The target is the antirestriction protein ArdA from Paenibacillus flagellatus: MVEIKVYISNLAKYNDGELVGDWITLPTDSEILESFIEKILGEDDEYAIHDYEAFFSIYEFDNPYKLNELLQQLKSYDSRLIQSLFYNLSSLEDVLRVLGSGEYSCYYDMESMQDVGL

The starting design was a 77-residue minibinder: QNYNFVVEAPSEEELVEKIRQKLLELIEKKGGGKLPEGEWILVIIRKPDDDDDDDKLKVQVFFSNPDEIEEELKKQQ

The binder's second strand paired, backbone to backbone, with the target's Glu103, Ser105 and Tyr107. Its second helix lay against the helical stretch of the target from Arg80 to Leu89, while its first helix covered the target loop from Met110 to Leu118. All structures and binding changes described here came from computation, and none was measured. Each candidate carried one or two swaps and was compared with the template, the best design up to that point.

The first candidate carried Leu57→Tyr in the binder's third strand, where leucine had rested against the target's Leu118. The predicted binding outlook was positive, and this candidate became the template. The tyrosine made no steady target contact, but the binder shifted, and its Asn2 and Asn4 formed hydrogen bonds to the target's Asn88. Binder Leu42 now paired with target Tyr107 in place of binder Ile41. The benefit probably came indirectly, through this new seating.

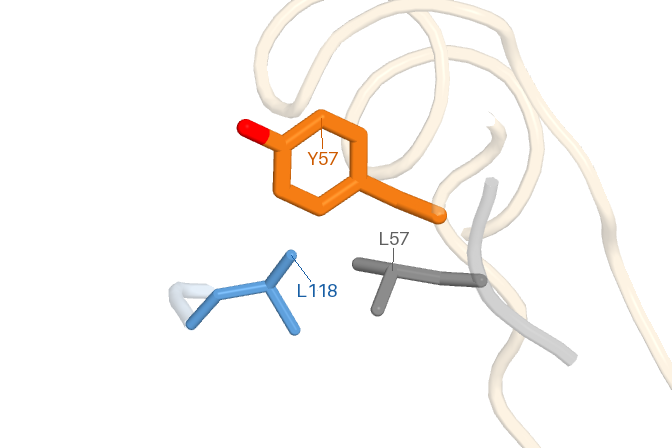
Leu57→Tyr is shown with the old side chain in gray, the new one in orange and the target's Leu118 in blue. In every panel, a dashed line is a polar contact in that particular model; the text goes by what most predictions agree on, which may be fewer bonds.

Leu15→Arg replaced a first-helix residue that touched the target's Leu118. Predicted affinity fell sharply, and the template was kept. The arginine found no steady partner, and the binder moved, losing its hydrogen bonds from Asn2 and Asn4 to target Asn88. A charge may have been hard to accommodate in this nonpolar spot.

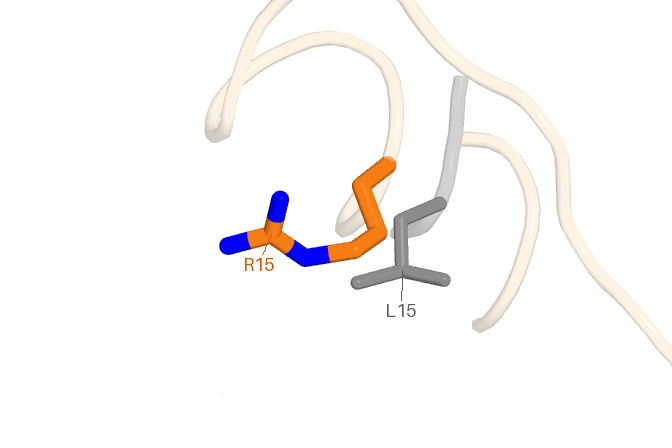
Leu15→Arg is shown with the old binder laid onto the new pose and no target residue near enough to draw.

Glu39→Met changed a binder loop residue that formed a salt bridge with the target's Arg80 and lay near its like-charged Asp109. Binding-wise, the variant was predicted to be severely impaired, and it was dropped. Methionine only grazed the target's Tyr107 and Tyr108 in a shifted pose. Losing the salt bridge apparently outweighed any relief from repulsion.

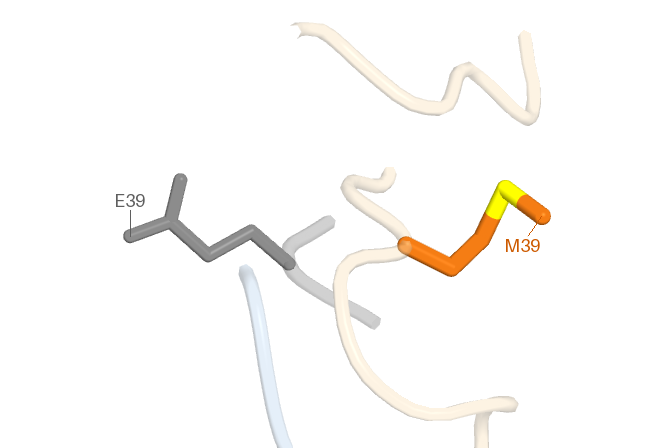
Glu39→Met is shown with the old binder overlaid on the new pose and no target residue within drawing range.

Ile41→Trp and Gln77→Asp came together. The second-strand isoleucine had nestled among the target's Arg80, Leu81, Cys106 and Tyr108, and the terminal glutamine touched target Ala54. With both in place, the binder was expected to bind far more loosely, so neither was kept. Tryptophan lost the contact with target Cys106, and aspartate merely brushed target Tyr52. The large ring may have fitted poorly, though either swap could have been responsible.

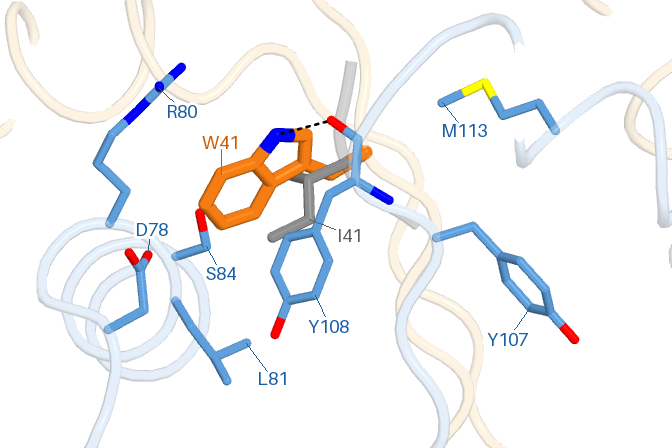
Ile41→Trp is shown among target residues including Arg80, Leu81 and Tyr108.

Leu42→Pro altered the second-strand residue that paired with the target's Tyr107 and packed against its Tyr107, Met110 and Val116. Bearing this swap, the binder was predicted to bind much less strongly, and the template stood. Proline kept a backbone hydrogen bond but traded target Met110 and Val116 for Met113. Its short ring and missing amide hydrogen probably suited this strand poorly.

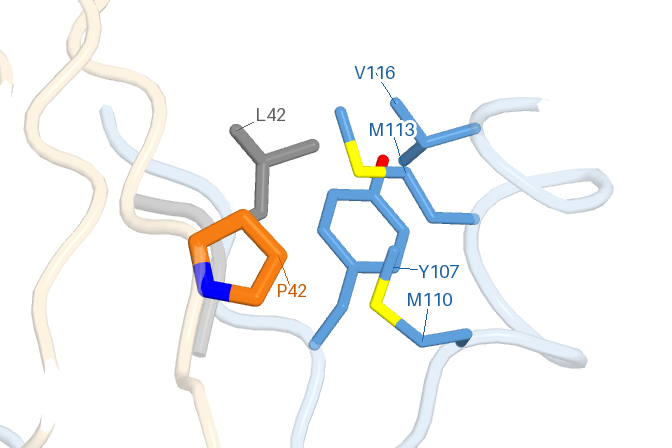
Leu42→Pro is shown with the target's Tyr107, Met110, Met113 and Val116.

Gln77→Leu changed the binder's C-terminal residue, which lay against target Ala54. The computed binding outlook was strongly negative, and the swap was discarded. Leucine reached the target's Phe55 and Phe56, but the pose shifted and binder Asn2 and Asn4 let go of target Asn88. The new hydrophobic contact may have favored a poorer overall seating.

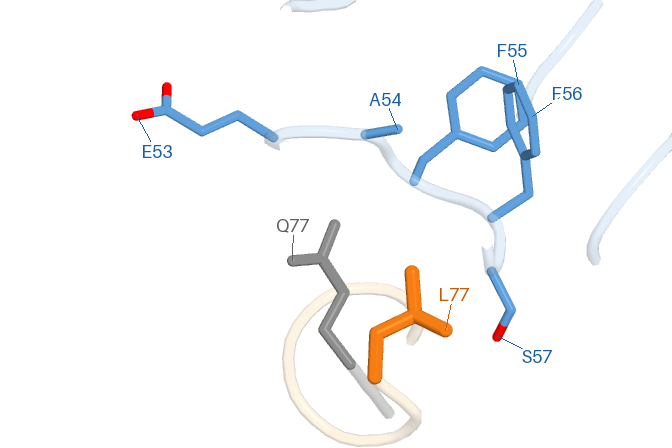
Gln77→Leu is shown beside the target stretch from Glu53 to Ser57.

Leu42→Ala was combined with Phe62→Pro. The leucine had contacted the target's Tyr107, Met110 and Val116, while the third-strand phenylalanine covered its Leu85, Asn88 and Leu89. Modelled affinity dropped steeply, and the template was retained. No reliable pose emerged, so new contacts could not be read. Removing large nonpolar side chains and putting proline in a strand could each have contributed.

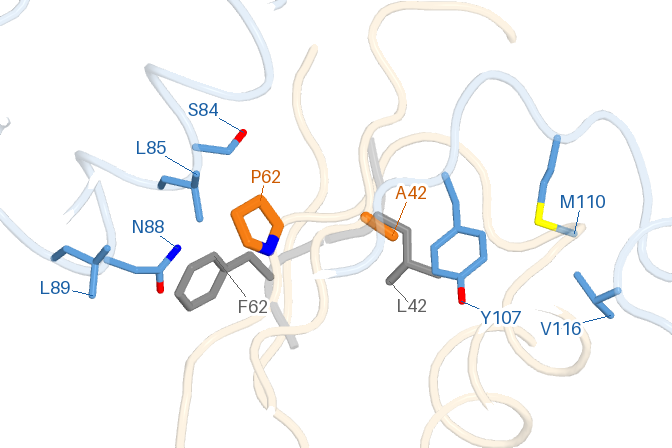
Leu42→Ala and Phe62→Pro are shown with target residues including Leu85, Asn88, Leu89 and Tyr107.

Arg20→Val replaced a first-helix residue that hydrogen-bonded to the backbone of the target's Met113 and Val116. Predicted binding was essentially unchanged, and the template kept its arginine. Valine rested against target Val116, suggesting that a small nonpolar contact could stand in for those hydrogen bonds.

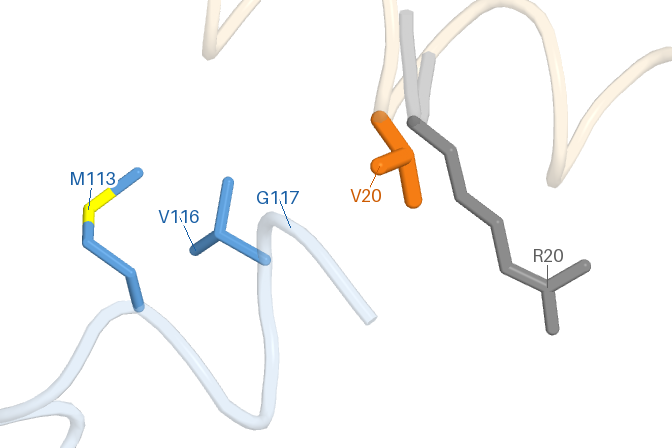
Arg20→Val is shown with the target's Met113, Val116 and Gly117.

Leu23→Trp in the first helix came with Pro66→Tyr in the second, at positions touching the target's Met113 and Arg80, respectively. Once both were made, the binder was expected to bind about as before, and neither was carried forward. Tryptophan extended to the target's Glu111 and Ser112, and tyrosine to its Gln83. Losses elsewhere, including the bond from binder Asn4 to target Asn88, may have offset the extra packing.

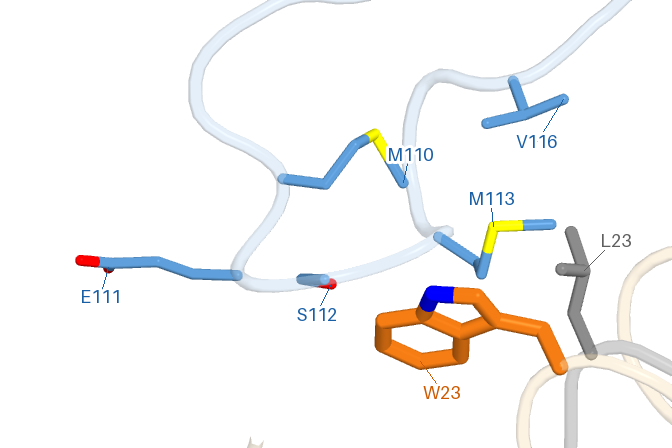
Leu23→Trp is shown with target residues including Glu111, Ser112 and Met113.

Trp40→Tyr was paired with Gln77→Val. The second-strand tryptophan had made backbone hydrogen bonds with the target's Asp109 and Met110, and the glutamine touched its Ala54. Bearing these swaps, the binder was predicted to bind far less strongly, and both were dropped. It could not be placed on the target with confidence, so contacts offered no explanation.

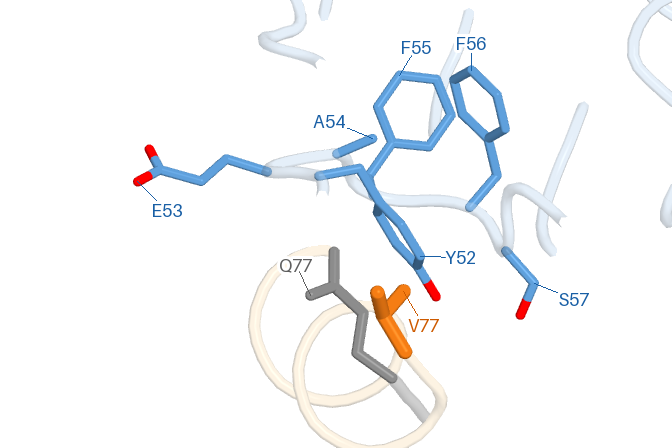
Gln77→Val is shown beside the target stretch from Tyr52 to Ser57.

Leu42→Gln put a polar side chain where leucine had met the target's Tyr107, Met110 and Val116. The predicted binding outlook was negative, and leucine stayed. In a shifted pose, glutamine hydrogen-bonded to the target's Ser84, Asn88 and Tyr104 but no longer paired with its Tyr107. Polar groups must shed water to make such bonds, which may be why these did not repay the lost pairing and packing.

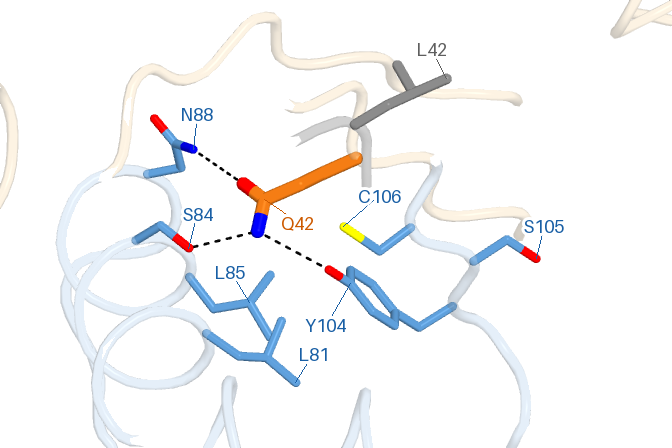
Leu42→Gln is shown with target residues including Ser84, Asn88 and Tyr104.

Leu42→Tyr and Arg46→Met changed second-strand residues whose backbones paired with the target's Tyr107 and Glu103, respectively. Computed affinity went far down, and the template held. The prediction gave no dependable pose. The result fitted a preference for leucine at binder position 42, although the methionine's share was unknown.

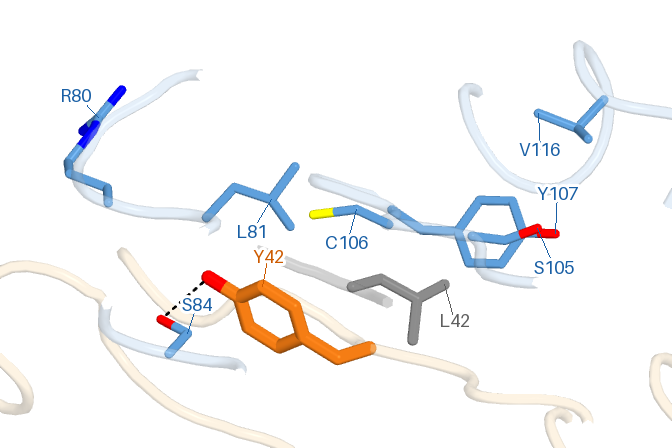
Leu42→Tyr is shown with target residues including Cys106, Tyr107 and Val116.

Val43→Ser in the second strand accompanied Leu73→Trp in the second helix. Valine had touched the target's Leu81, and leucine its Gln83, Phe86 and Tyr87. In predicted binding, the variant was greatly impaired, and it was set aside. Serine made only glancing contacts, while tryptophan turned to the target's Phe55 and Phe56, hydrogen-bonding to the backbone of the former. Both swaps gave up packing on the target's helical stretch, a plausible cause of the decline.

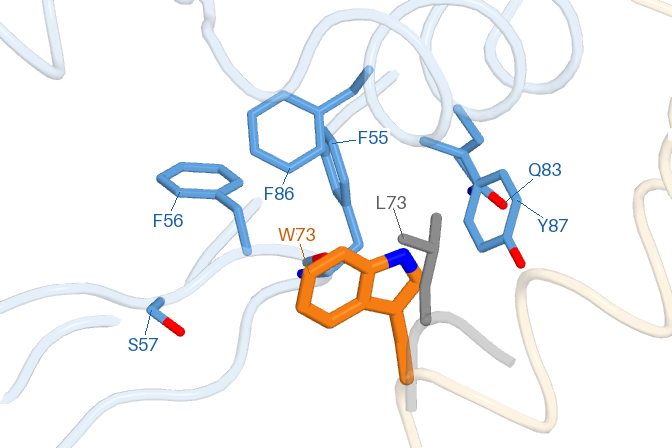
Leu73→Trp is shown with target residues including Phe55, Phe56, Phe86 and Tyr87.

Pro66→Val and Glu70→Arg both lay in the second helix, where the old residues touched the target's Arg80 and Gln83, respectively. With the pair in place, the binder was predicted to bind more tightly, and this candidate became the template. Valine kept the contact with target Arg80, arginine hydrogen-bonded to target Gln83, and binder Ile69 gained a contact with target Ser84. The new bond and a slightly resettled helix may have helped, but neither swap was tested alone.

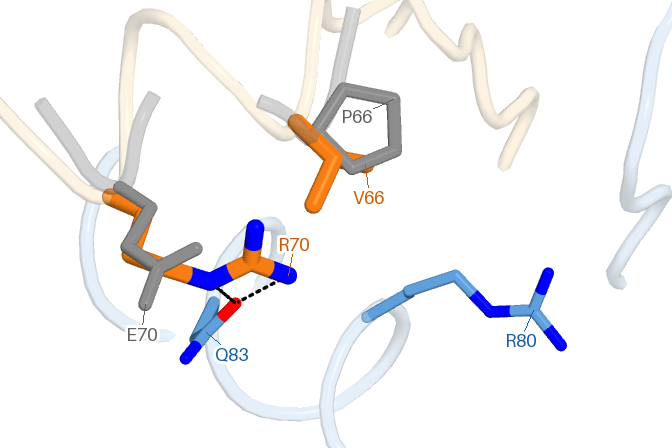
Pro66→Val and Glu70→Arg are shown with the target's Arg80 and Gln83.

Leu23→Gln was joined by Leu73→Phe. In this template, the first leucine only skimmed the target's Val116, while the second sat against its Gln83, Phe86 and Tyr87. Bearing both swaps, the binder was expected to bind less strongly, and neither was kept. Glutamine reached target Met113 and phenylalanine added target Phe55, but binder Ile69 lost target Ser84. The larger ring may have nudged the helix, though the contacts did not settle the cause.

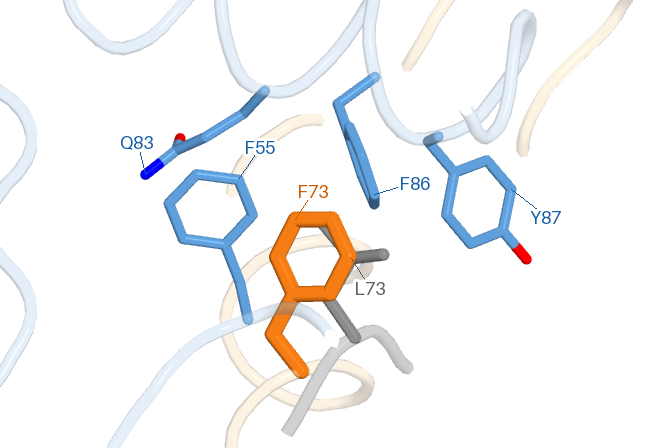
Leu73→Phe is shown with the target's Phe55, Gln83, Phe86 and Tyr87.

Leu15→Ala came with Glu39→Thr. The leucine now had no steady target contact, whereas the glutamate still formed its salt bridge with target Arg80. The modelled binding outlook was strongly negative, and the template remained. Alanine likewise had no steady partner, threonine only brushed the target's Tyr107 and Tyr108, and the binder shifted. The resemblance to Glu39→Met pointed to the lost salt bridge, without ruling out an effect of alanine on the fold.

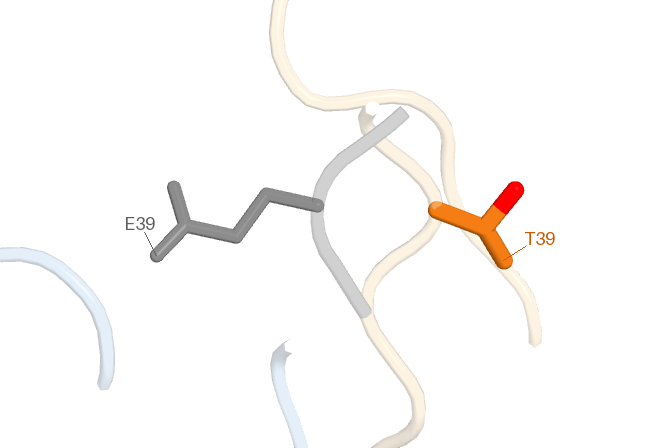
Glu39→Thr is shown with the old binder superimposed on the new pose and no target residue close enough to include.

Ile19→Val in the first helix was combined with Ser64→Pro in the third strand. Isoleucine had lightly touched the target's Val116, and serine hydrogen-bonded to its Ser84. Predicted affinity stayed about flat, so the template did not change. Valine kept the light touch, and proline lost the hydrogen bond. New bonds from binder Asn4 to target Asn88, and from binder Arg46 to the backbone of target Leu118, may have compensated.

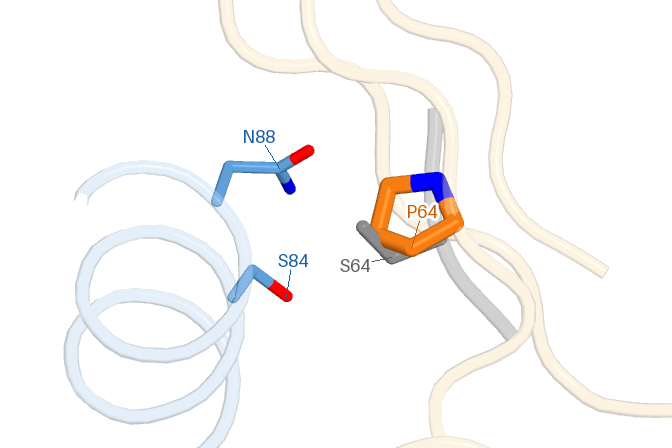
Ser64→Pro is shown with the target's Ser84 and Asn88.

Glu39→Arg and Ser64→Thr changed the binder's salt-bridge partner for target Arg80 and its hydrogen-bond partner for target Ser84. Binding-wise, the variant was predicted to be impaired, and it was not adopted. Threonine preserved the hydrogen bond, while arginine placed a positive charge beside target Arg80. Repulsion was a likely contributor, yet this candidate lost less than those with neutral residues at position 39, so charge alone did not explain the size of the losses.

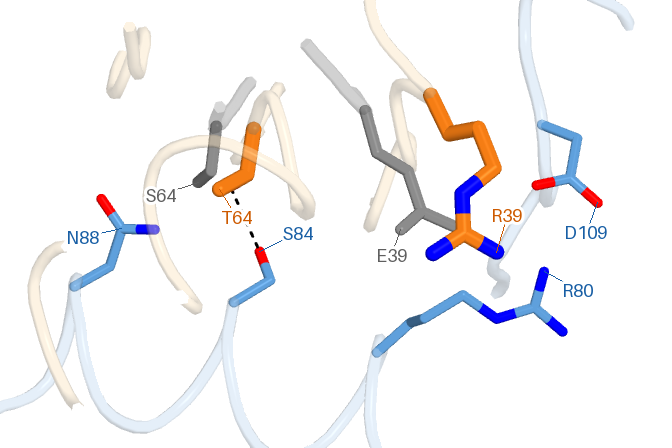
Glu39→Arg and Ser64→Thr are shown with the target's Arg80, Ser84, Asn88 and Asp109.

The best design overall carried Leu57→Tyr, Pro66→Val and Glu70→Arg. Its interface was modelled with confidence, and its predicted binding was far better than that of the starting design.

Its sequence was: QNYNFVVEAPSEEELVEKIRQKLLELIEKKGGGKLPEGEWILVIIRKPDDDDDDDKYKVQVFFSNVDEIREELKKQQ

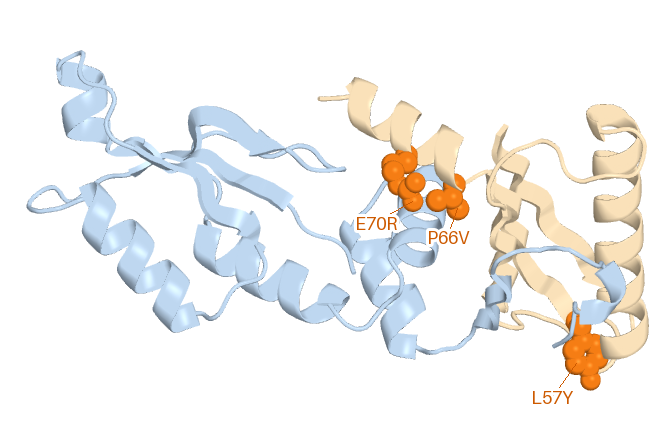
The final complex is shown with the target in pale blue, the binder in pale orange and the side chains that differ from the start as orange spheres.

Against this target, the predictions favored a binder strand that paired through Leu42, Ile44 and Arg46 with the target's Tyr107, Ser105 and Glu103. Medium-sized aliphatic side chains suited binder positions 41 to 43. The evidence was clearest for Leu42, where proline and glutamine each lowered predicted binding on their own. Beside the strand, the predictions favored glutamate at binder position 39, facing target Arg80.

Along the target's helical stretch, the favored design placed Phe62 over target Leu85 and Leu89, Leu73 against target Phe86 and Tyr87, and Asn2 within hydrogen-bonding reach of target Asn88. Binder Val66 and Arg70 were favored as a pair, and Tyr57 seemed to help by changing the pose. Binder positions 19, 20 and 64 appeared more tolerant.

The predictions argued against removing the acid at binder position 39, replacing Leu42, or putting leucine at position 77. Candidates with aromatic residues at 41 or 73 also fared poorly, though always alongside another swap. New local contacts were generally not favored when they came at the cost of the strand pairing, the salt bridge or the packing on the target's helical stretch.